The surface in question lies on the N-terminal domain of a bacterial resolvase, where loops, strands and parts of helices present a mix of hydrophobic and charged side chains. The binder covering it is an antibody Fv. All structures and binding outcomes here are computational predictions, and none has been measured.

Target sequence: MFRAGLYARVSTDDQQTMPLQIRALREYTVRRGWMIALQVKEIGSGASERQLREKLLEAARRREIDVVLVWRLDRWGRSVADLLATLQELEHLGVGFVSLTEALDL

Starting binder: VH: QVQLQQSGGGSVKPGGSLKLSCSASGFTVSNYIMSWVRQTPEKRLEWVASMSHDGKTLYPDTVKGRFTISRDTVKNIVYLQMSSLRSEDTAMYYCVRHYGRYDYWGQGTTVTVSS VL: DVLLTQTPLSLPVSLGEQASISCRSSQSLDLFLAKRVIEWYLQKPGQSPKLLIYKNSFRASGVPDRFSGSGSGTDFTLKISRVEAEDLGIYYCFQSFELPPTFGGGTKLEIK

Predicted structure:
């Protein structure tokens, strides 16, 4: 079974949209036949560090997940440098990364 | 030391039932995905059941409704209840632990279904 | 279902030769940055299958570096740089990226 780590992030002013983001991610895992091994929800402004995202990176290092799943890339990272660094680490660990909006654009 | 010790196989006529057991030591079965994989006489490997750590079960269409994976978390045992057995269910059945991959396999238990 | 087709079905070799086993999937097994999905198992005579390679190319603990895996998309390869007697048996590729999880049909590595 392919094991997914779900990451959902909304702003403090937009917390009511968290259930919609989570539902979309969960429905995607069902469609793929993936298991949810970890689900992380983070609330913060765009300027905030992504402290709870580290739980998914630690799960990847412990070989507990096979793929990270996010709604959009900007939910995972806010800068090119941050995105590149974290995606390079995931690739080195052999952990996939899927953004729902990028999968739809393909 | 991780070990998976299997029992419960045998010969049965078509339409019969068997229950396979897999006793785990060195880990707790409810912390892992536990699976059953069978090997046909032609040496093909087929996945036939999984149970997630939270108890969710999955089956291929070929055995759905006839096979049931279950566990006893006190005794640390995984079971495969097989019913309505057919000749094509004849195989060596392996109990397998999944931690990103099938990292430990039991010794196998033979099931023969013949008239 | 994802069909994994292994070639050859039987691979006779001399000890010390290189061996190469192909696994081809009926559909692409990658998404954006989710490309490492193939595992390889060896079943030696009289034994249960044992993991050799996971995530296309990572060797399992204790697996010698003469074993290497490669490939992406639909084409995956296992190579053994110098075959030794303990390498004989049946090799299976495997995917669990799509349900149901499926195995290749197997490749028997045997002495000429």
């Amino acid at each position: 079974m392919f094991r997914a780590g779900l990451y959902a992030r909304v702003s403090t002013d937009d917390q009511q949209t968290m259930p919609l983001q989570i539902r979309a991610l969960r429905e995607y895992t069902v469609r793929r036949g993936w298991m949810i091994a970890l689900q992380v929800k983070e609330i913060g402004s765009g300027a905030s560090e992504r402290q709870l995202r580290e739980k998914l990176l630690e799960a990847a290092r412990r070989r507990e997940i096979d793929v990270v799943l996010v709604w959009r890339l900007d939910r995972w990272g806010r800068s090119v440098a941050d995105l590149l660094a974290t995606l390079q680490e995931l690739e080195h660990l052999g952990v996939g990364f899927v953004s729902l909006t990028e999968a739809l654009d393909l | 030391q991780v070990q998976l010790q299997q029992s419960g196989g045998g010969s049965v006529k078509p339409g019969g039932s068997l229950k396979l057991s897999c006793s785990a030591s060195g880990f707790t079965v409810s912390n892992y995905i536990m699976s059953w994989v069978r090997q046909t006489p032609e040496k093909r490997l087929e996945w036939v059941a999984s149970m997630s750590h939270d108890g969710k079960t999955l089956y291929p269409d070929t055995v759905k409704g006839r096979f049931t994976i279950s566990r006893d978390t006190v005794k640390n045992i995984v079971y495969l209840q097989m019913s309505s057995l057919r000749s094509e269910d004849t195989a060596m059945y392996y109990c397998v632990r999944h931690y990103g991959r099938y990292d430990y396999w039991g010794q196998g238990t033979t099931v023969t279904v013949s008239s | 279902d994802v069909l994994l087709t292994q070639t050859p079905l039987s691979l006779p070799v001399s000890l010390g030769e290189q061996a190469s086993i192909s696994c081809r999937s009926s559909q692409s097994l990658d998404l954006f940055l989710a490309k490492r999905v193939i595992e390889w198992y060896l079943q030696k005579p009289g034994q249960s299958p044992k993991l050799l390679i996971y995530k296309n190319s990572f060797r399992a603990s204790g697996v010698p570096d003469r074993f290497s895996g490669s490939g992406s998309g639909t084409d995956f390869t296992l190579k053994i740089s110098r075959v030794e007697a303990e390498d004989l048996g049946i090799y299976y590729c495997f995917q669990s990226f799509e349900l149901p999880p499926t195995f290749g049909g197997g490749t028997k590595l045997e002495i000429k």

Numbering runs sequentially along each chain, not by an antibody scheme. Binder residues are marked heavy or light.

Q: Round 1 combines heavy L58F in CDR-H2 with light L31W/L33M in CDR-L1. How does it compare with the starting design?

A: The predicted effect is negative. Three leucines become two aromatics and a flexible methionine, but neither design settles into a reliable pose, so contacts cannot explain the result.

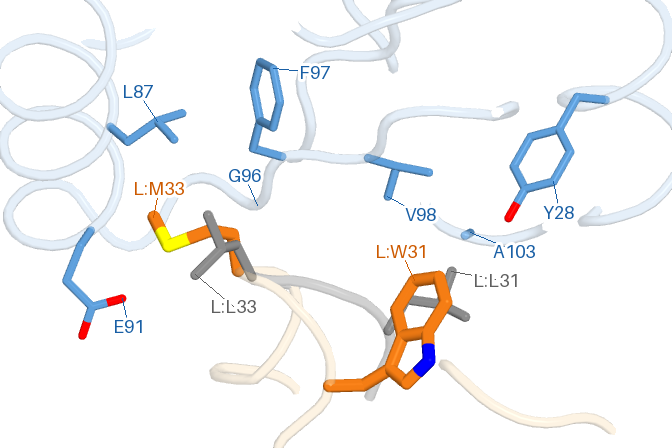
Light L31W/L33M with target residues including Tyr28, Phe97 and Val98; in close-ups, old side chains are gray, new ones orange and target residues blue. These views use one predicted model apiece and draw its polar contacts as dashes; a bond that most other predictions lack is treated as absent in the text.

Q: What does heavy I33F, in CDR-H1, do in round 2?

A: It is computed to be unfavorable. A ring takes the place of a branched side chain, and the binder's placement remains uncertain.

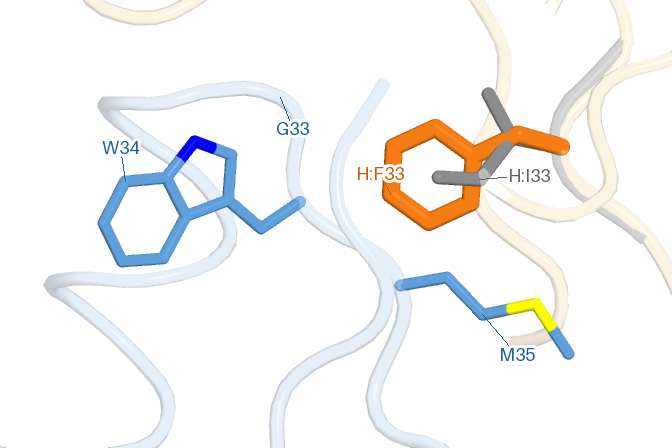
Heavy I33F with target Gly33, Trp34 and Met35, the old binder laid onto the new pose.

Q: Round 3 makes light L31F. How does it fare?

A: It is inferior by the score. Like tryptophan in round 1, an aromatic here yields no dependable pose to interpret.

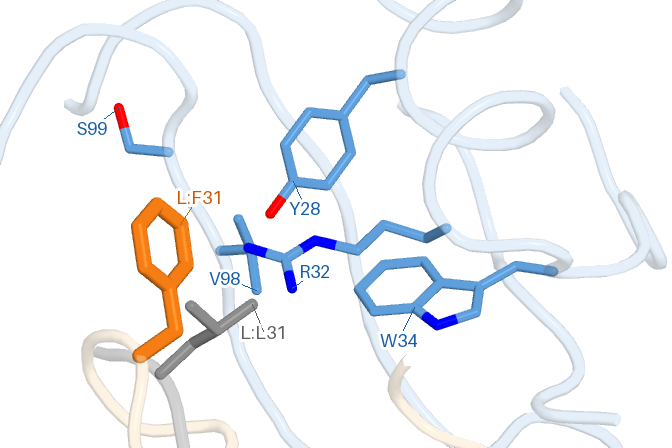
Light L31F with target Tyr28, Arg32, Trp34, Val98 and Ser99.

Q: What follows from light L33N in round 4?

A: The predicted effect is negative. A polar amide replaces a hydrophobic side chain, with no trustworthy contacts before or after.

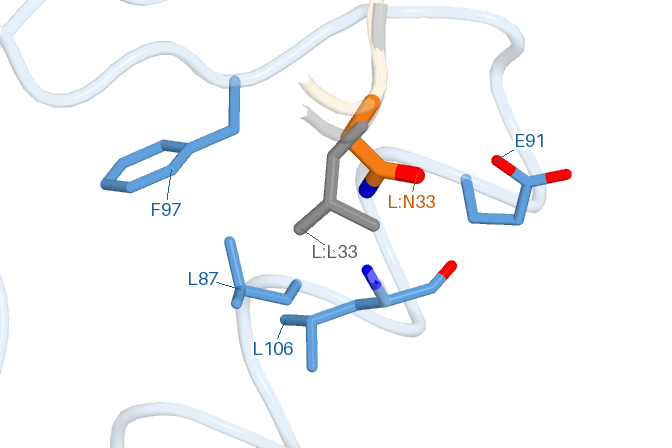
Light L33N with target Leu87, Glu91, Phe97 and Leu106.

Q: Round 5 brings light K55L to CDR-L2. What is the result?

A: This replacement is computed to be unfavorable. It removes a positive charge, but the docking is too uncertain to show whether that is the cause.

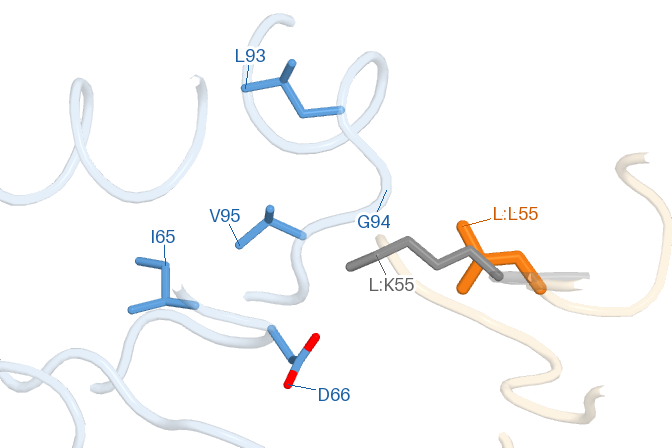
Light K55L with target residues including Asp66, Leu93 and Gly94.

Q: How does heavy S52L, in CDR-H2, compare in round 6?

A: The variant is inferior by the score. Trading a small hydroxyl for hydrophobic bulk leaves the pose unresolved, and the starting design remains the running best.

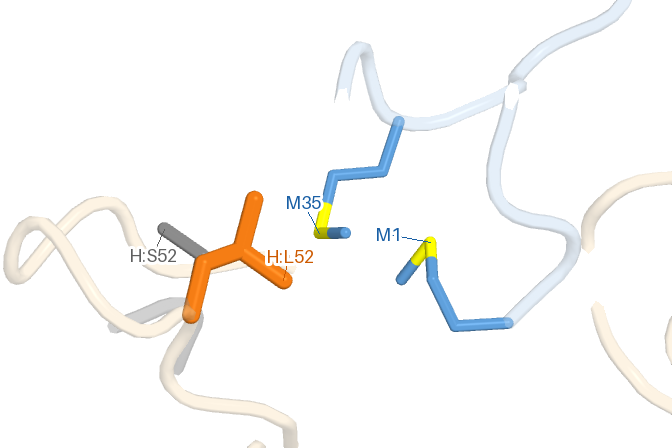
Heavy S52L with target Met1 and Met35.

Q: Round 7 makes light F32G in CDR-L1. What happens?

A: The predicted effect is strongly positive, and this becomes the running best. A defined pose emerges, in which light Gly32 only grazes target Phe97 and Leu104. Its neighbor, light Leu33, rests against target Phe97, Leu104 and Leu106, and their backbones meet in a hydrogen bond at target Phe97. Since glycine touches so little, the gain probably comes from removing an obstructing ring or letting the loop bend into place.

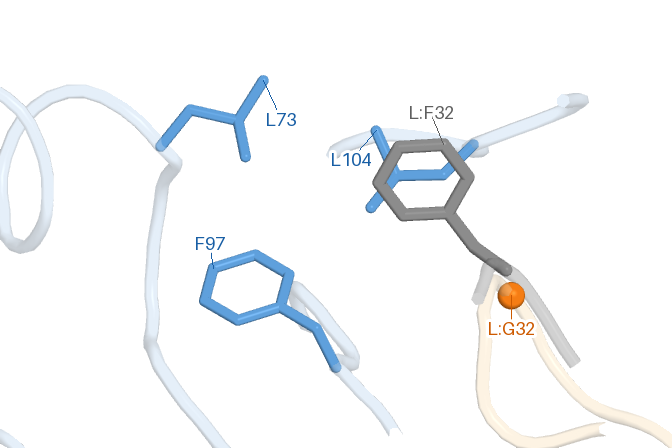
Light F32G with target Leu73, Phe97 and Leu104.

Q: What does light G32L/L33D/S96T do in round 8?

A: It is far inferior by the score, and the defined pose is lost. Bulk returns to light position 32, and a charge replaces the leucine that lay on hydrophobic target residues. In CDR-L3, light Ser96 had nestled against target Met1 and hydrogen-bonded to the backbone of target Met1 and Phe2, where threonine's extra methyl may not fit. Any of the three could be responsible.

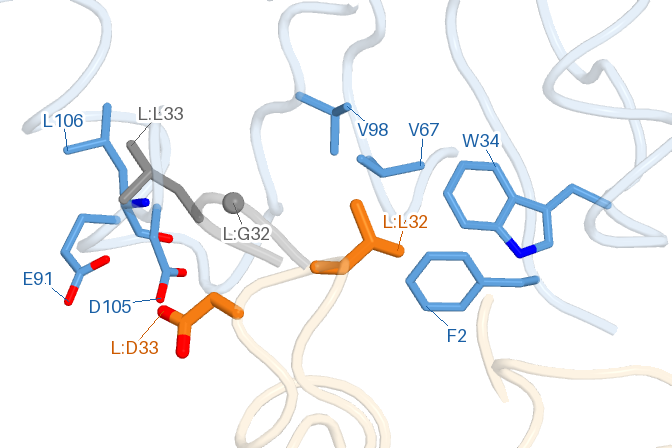
Light G32L/L33D with target residues including Phe2, Trp34, Val67 and Leu106.

Q: Round 9 tries light L31E/L33I/S96N. How does that turn out?

A: The set is computed to be strongly unfavorable, leaving no reliable pose. Light Leu31 had lain against target Tyr28, Trp34 and Val98, a poor setting for glutamate's charge. Isoleucine changes the shape at light position 33, and asparagine enlarges light position 96. Their effects cannot be separated.

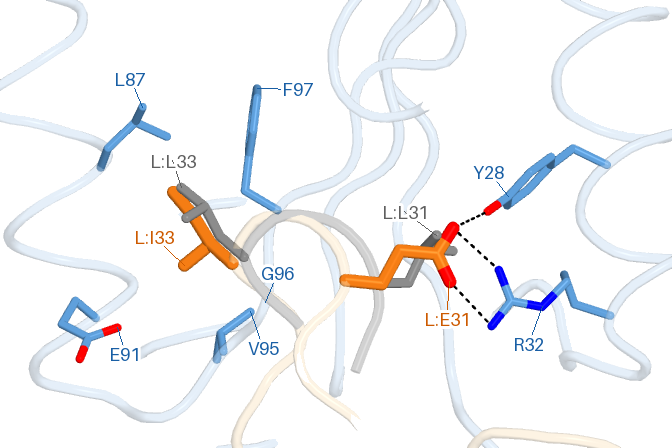
Light L31E/L33I with target residues including Tyr28, Arg32 and Phe97.

Q: And light L33F/R36N/E98H, in round 10?

A: The predicted effect is strongly negative, with the docking again unresolved. Light Arg36 had formed a salt bridge with target Glu91 and touched target Gly94, while light Glu98 had paired with target Arg32. Both charges are removed as light position 33 grows, so lost charge pairing and crowding are both plausible causes.

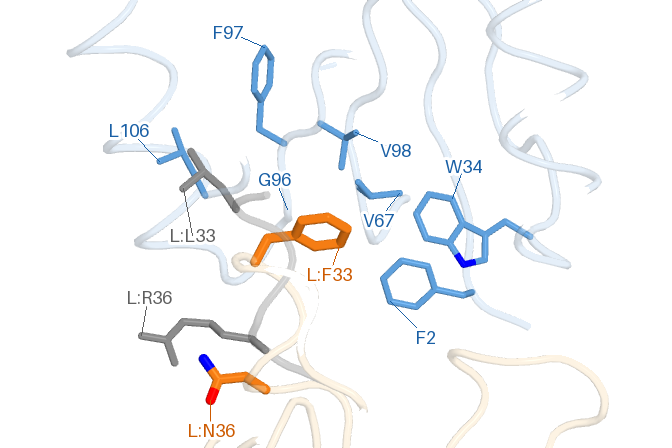
Light L33F/R36N with target residues including Phe2, Trp34, Phe97 and Leu106.

Q: Round 11 combines light L33F/K55G/S96D. What is the outcome?

A: This design is far inferior by the score and has no dependable pose. Light Lys55 had made a salt bridge with target Asp66 and a hydrogen bond to the backbone of target Gly94; glycine has no side chain to do either job. The other two replacements disturb the contacts of light Leu33 and Ser96, so the blame cannot be assigned.

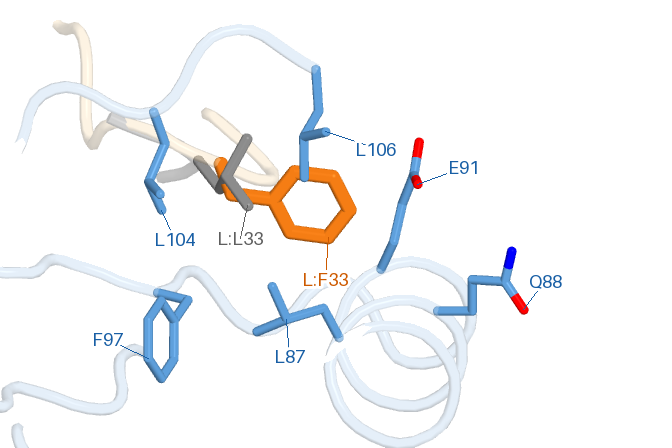
Light L33F with target residues including Leu87, Phe97, Leu104 and Leu106.

Q: How does light D30Q/A34I/L99H fare in round 12?

A: It is computed to be favorable and is carried forward as the running best. Light Ala34 had only brushed a largely hydrophobic patch, whereas isoleucine sits firmly against target Phe2, Trp34, Val67 and Val98. Light position 30 makes no lasting contact either way, and light His99 touches target Gly33 as leucine did. Elsewhere, heavy Trp47 and Ser50 reach target Met1 and heavy Leu58 reaches target Met35, while light Leu31 leaves its three partners. Better filling of the patch is a plausible reason, though no variant isolates it.

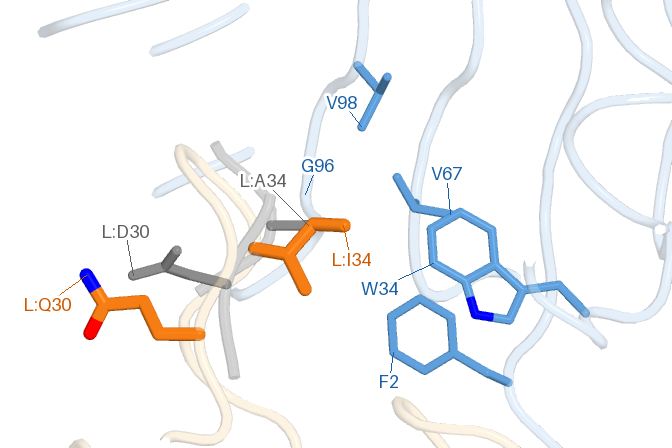
Light D30Q/A34I with target Phe2, Trp34, Val67, Gly96 and Val98.

Q: Round 13 makes heavy L58G. What does it do?

A: The predicted effect is negative. Heavy Leu58 had leaned on target Met35, and glycine holds no steady contact. Heavy Trp47, heavy Ser50 and light Pro101 also lose target Met1, although light Leu33 gains a backbone hydrogen bond with target Phe97. The leucine may help seat the binder over both methionines.

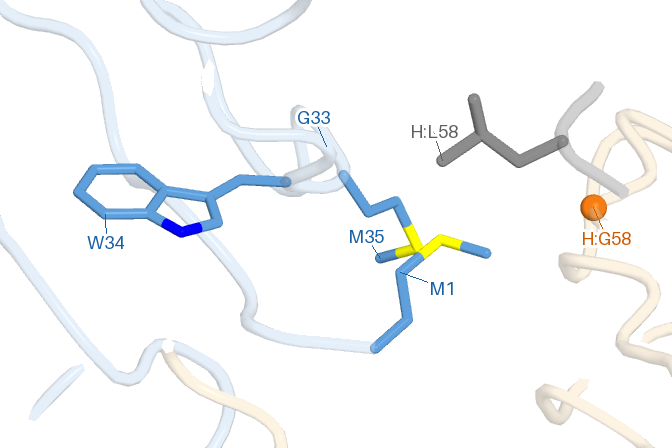
Heavy L58G with target Met1, Gly33, Trp34 and Met35.

Q: What comes of heavy S50H, in CDR-H2, in round 14?

A: It proves inferior by the score. Histidine touches target Met1 as serine did, but heavy Ile33 loses target Arg3 and heavy Leu58 loses target Met35, while light Leu31 regains target Trp34. The larger ring may nudge nearby residues off the surface.

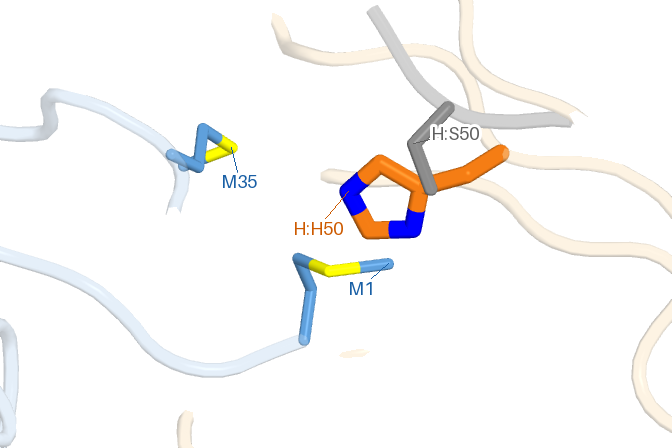
Heavy S50H with target Met1 and Met35.

Q: Round 15 puts heavy R101D in CDR-H3. How does it compare?

A: The replacement is computed to be favorable, giving a new running best. Heavy Arg101 had scarcely reached target Arg63, which shares its positive charge. Aspartate sits against that arginine and forms a salt bridge, so turning repulsion into attraction likely explains the gain. Heavy Tyr99 also gains a hydrogen bond to target Glu64, though light Lys55 now lies near the like-charged target Arg3.

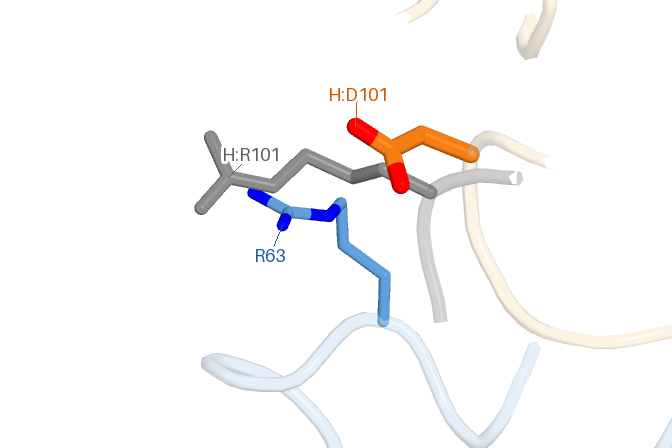
Heavy R101D with target Arg63.

Q: What is the effect of heavy H53V, in CDR-H2, in round 16?

A: The predicted effect is negative. Heavy His53 had hydrogen-bonded to the backbone of target Ile36 and touched target Ala37. Valine keeps the latter contact but can hydrogen-bond to target Ile36 only through its own backbone. Nearby contacts reshuffle, with heavy Ser50 moving from target Met1 to Met35, and light Leu33 loses its packing on target Phe97. The polar ring may help hold the pose, but these mixed changes do not settle the cause.

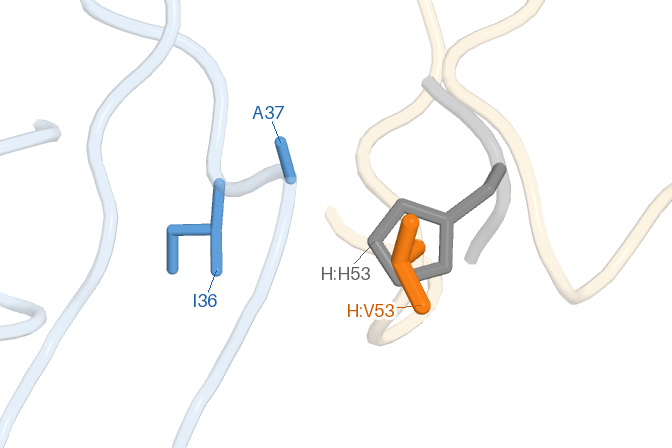
Heavy H53V with target Ile36 and Ala37.

The best design overall is that of round 15, carrying light D30Q/F32G/A34I/L99H and heavy R101D. It is far superior to the start by the score, and its interface is modelled with confidence.

Final binder: VH: QVQLQQSGGGSVKPGGSLKLSCSASGFTVSNYIMSWVRQTPEKRLEWVASMSHDGKTLYPDTVKGRFTISRDTVKNIVYLQMSSLRSEDTAMYYCVRHYGDYDYWGQGTTVTVSS VL: DVLLTQTPLSLPVSLGEQASISCRSSQSLQLGLIKRVIEWYLQKPGQSPKLLIYKNSFRASGVPDRFSGSGSGTDFTLKISRVEAEDLGIYYCFQSFEHPPTFGGGTKLEIK

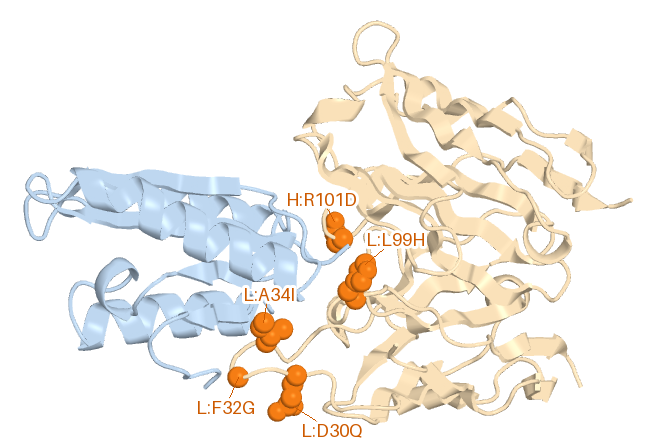
The whole final complex, with the target pale blue, the binder pale orange and side chains that differ from the start as orange spheres.

For this target, the predictions favor hydrophobic packing bordered by matched charges. Light Ile34 fills the patch of target Phe2, Trp34, Val67 and Val98, helped by light Phe97, and light Leu33 covers target Phe97 and Leu106. Glycine is favored at light position 32, apparently for the room or flexibility it provides. Target Met1 and Met35 suit hydrophobic partners such as heavy Ile33, Trp47 and Leu58, with small serines at heavy position 50 and light position 96.

Around these, the predictions favor an acid at heavy position 101 facing target Arg63, and histidine at heavy position 53 beside the backbone of target Ile36. The final model also pairs heavy Asp54 with target Arg26 and light Lys55 with target Asp66.

The predictions argue against phenylalanine at light position 32, histidine at heavy position 50, glycine at heavy position 58 and a positive charge opposite target Arg63. Replacing light Leu33, Lys55 or Ser96, or removing the charges of light Arg36 and Glu98, also looks risky, though that evidence comes from combined replacements or uncertain poses.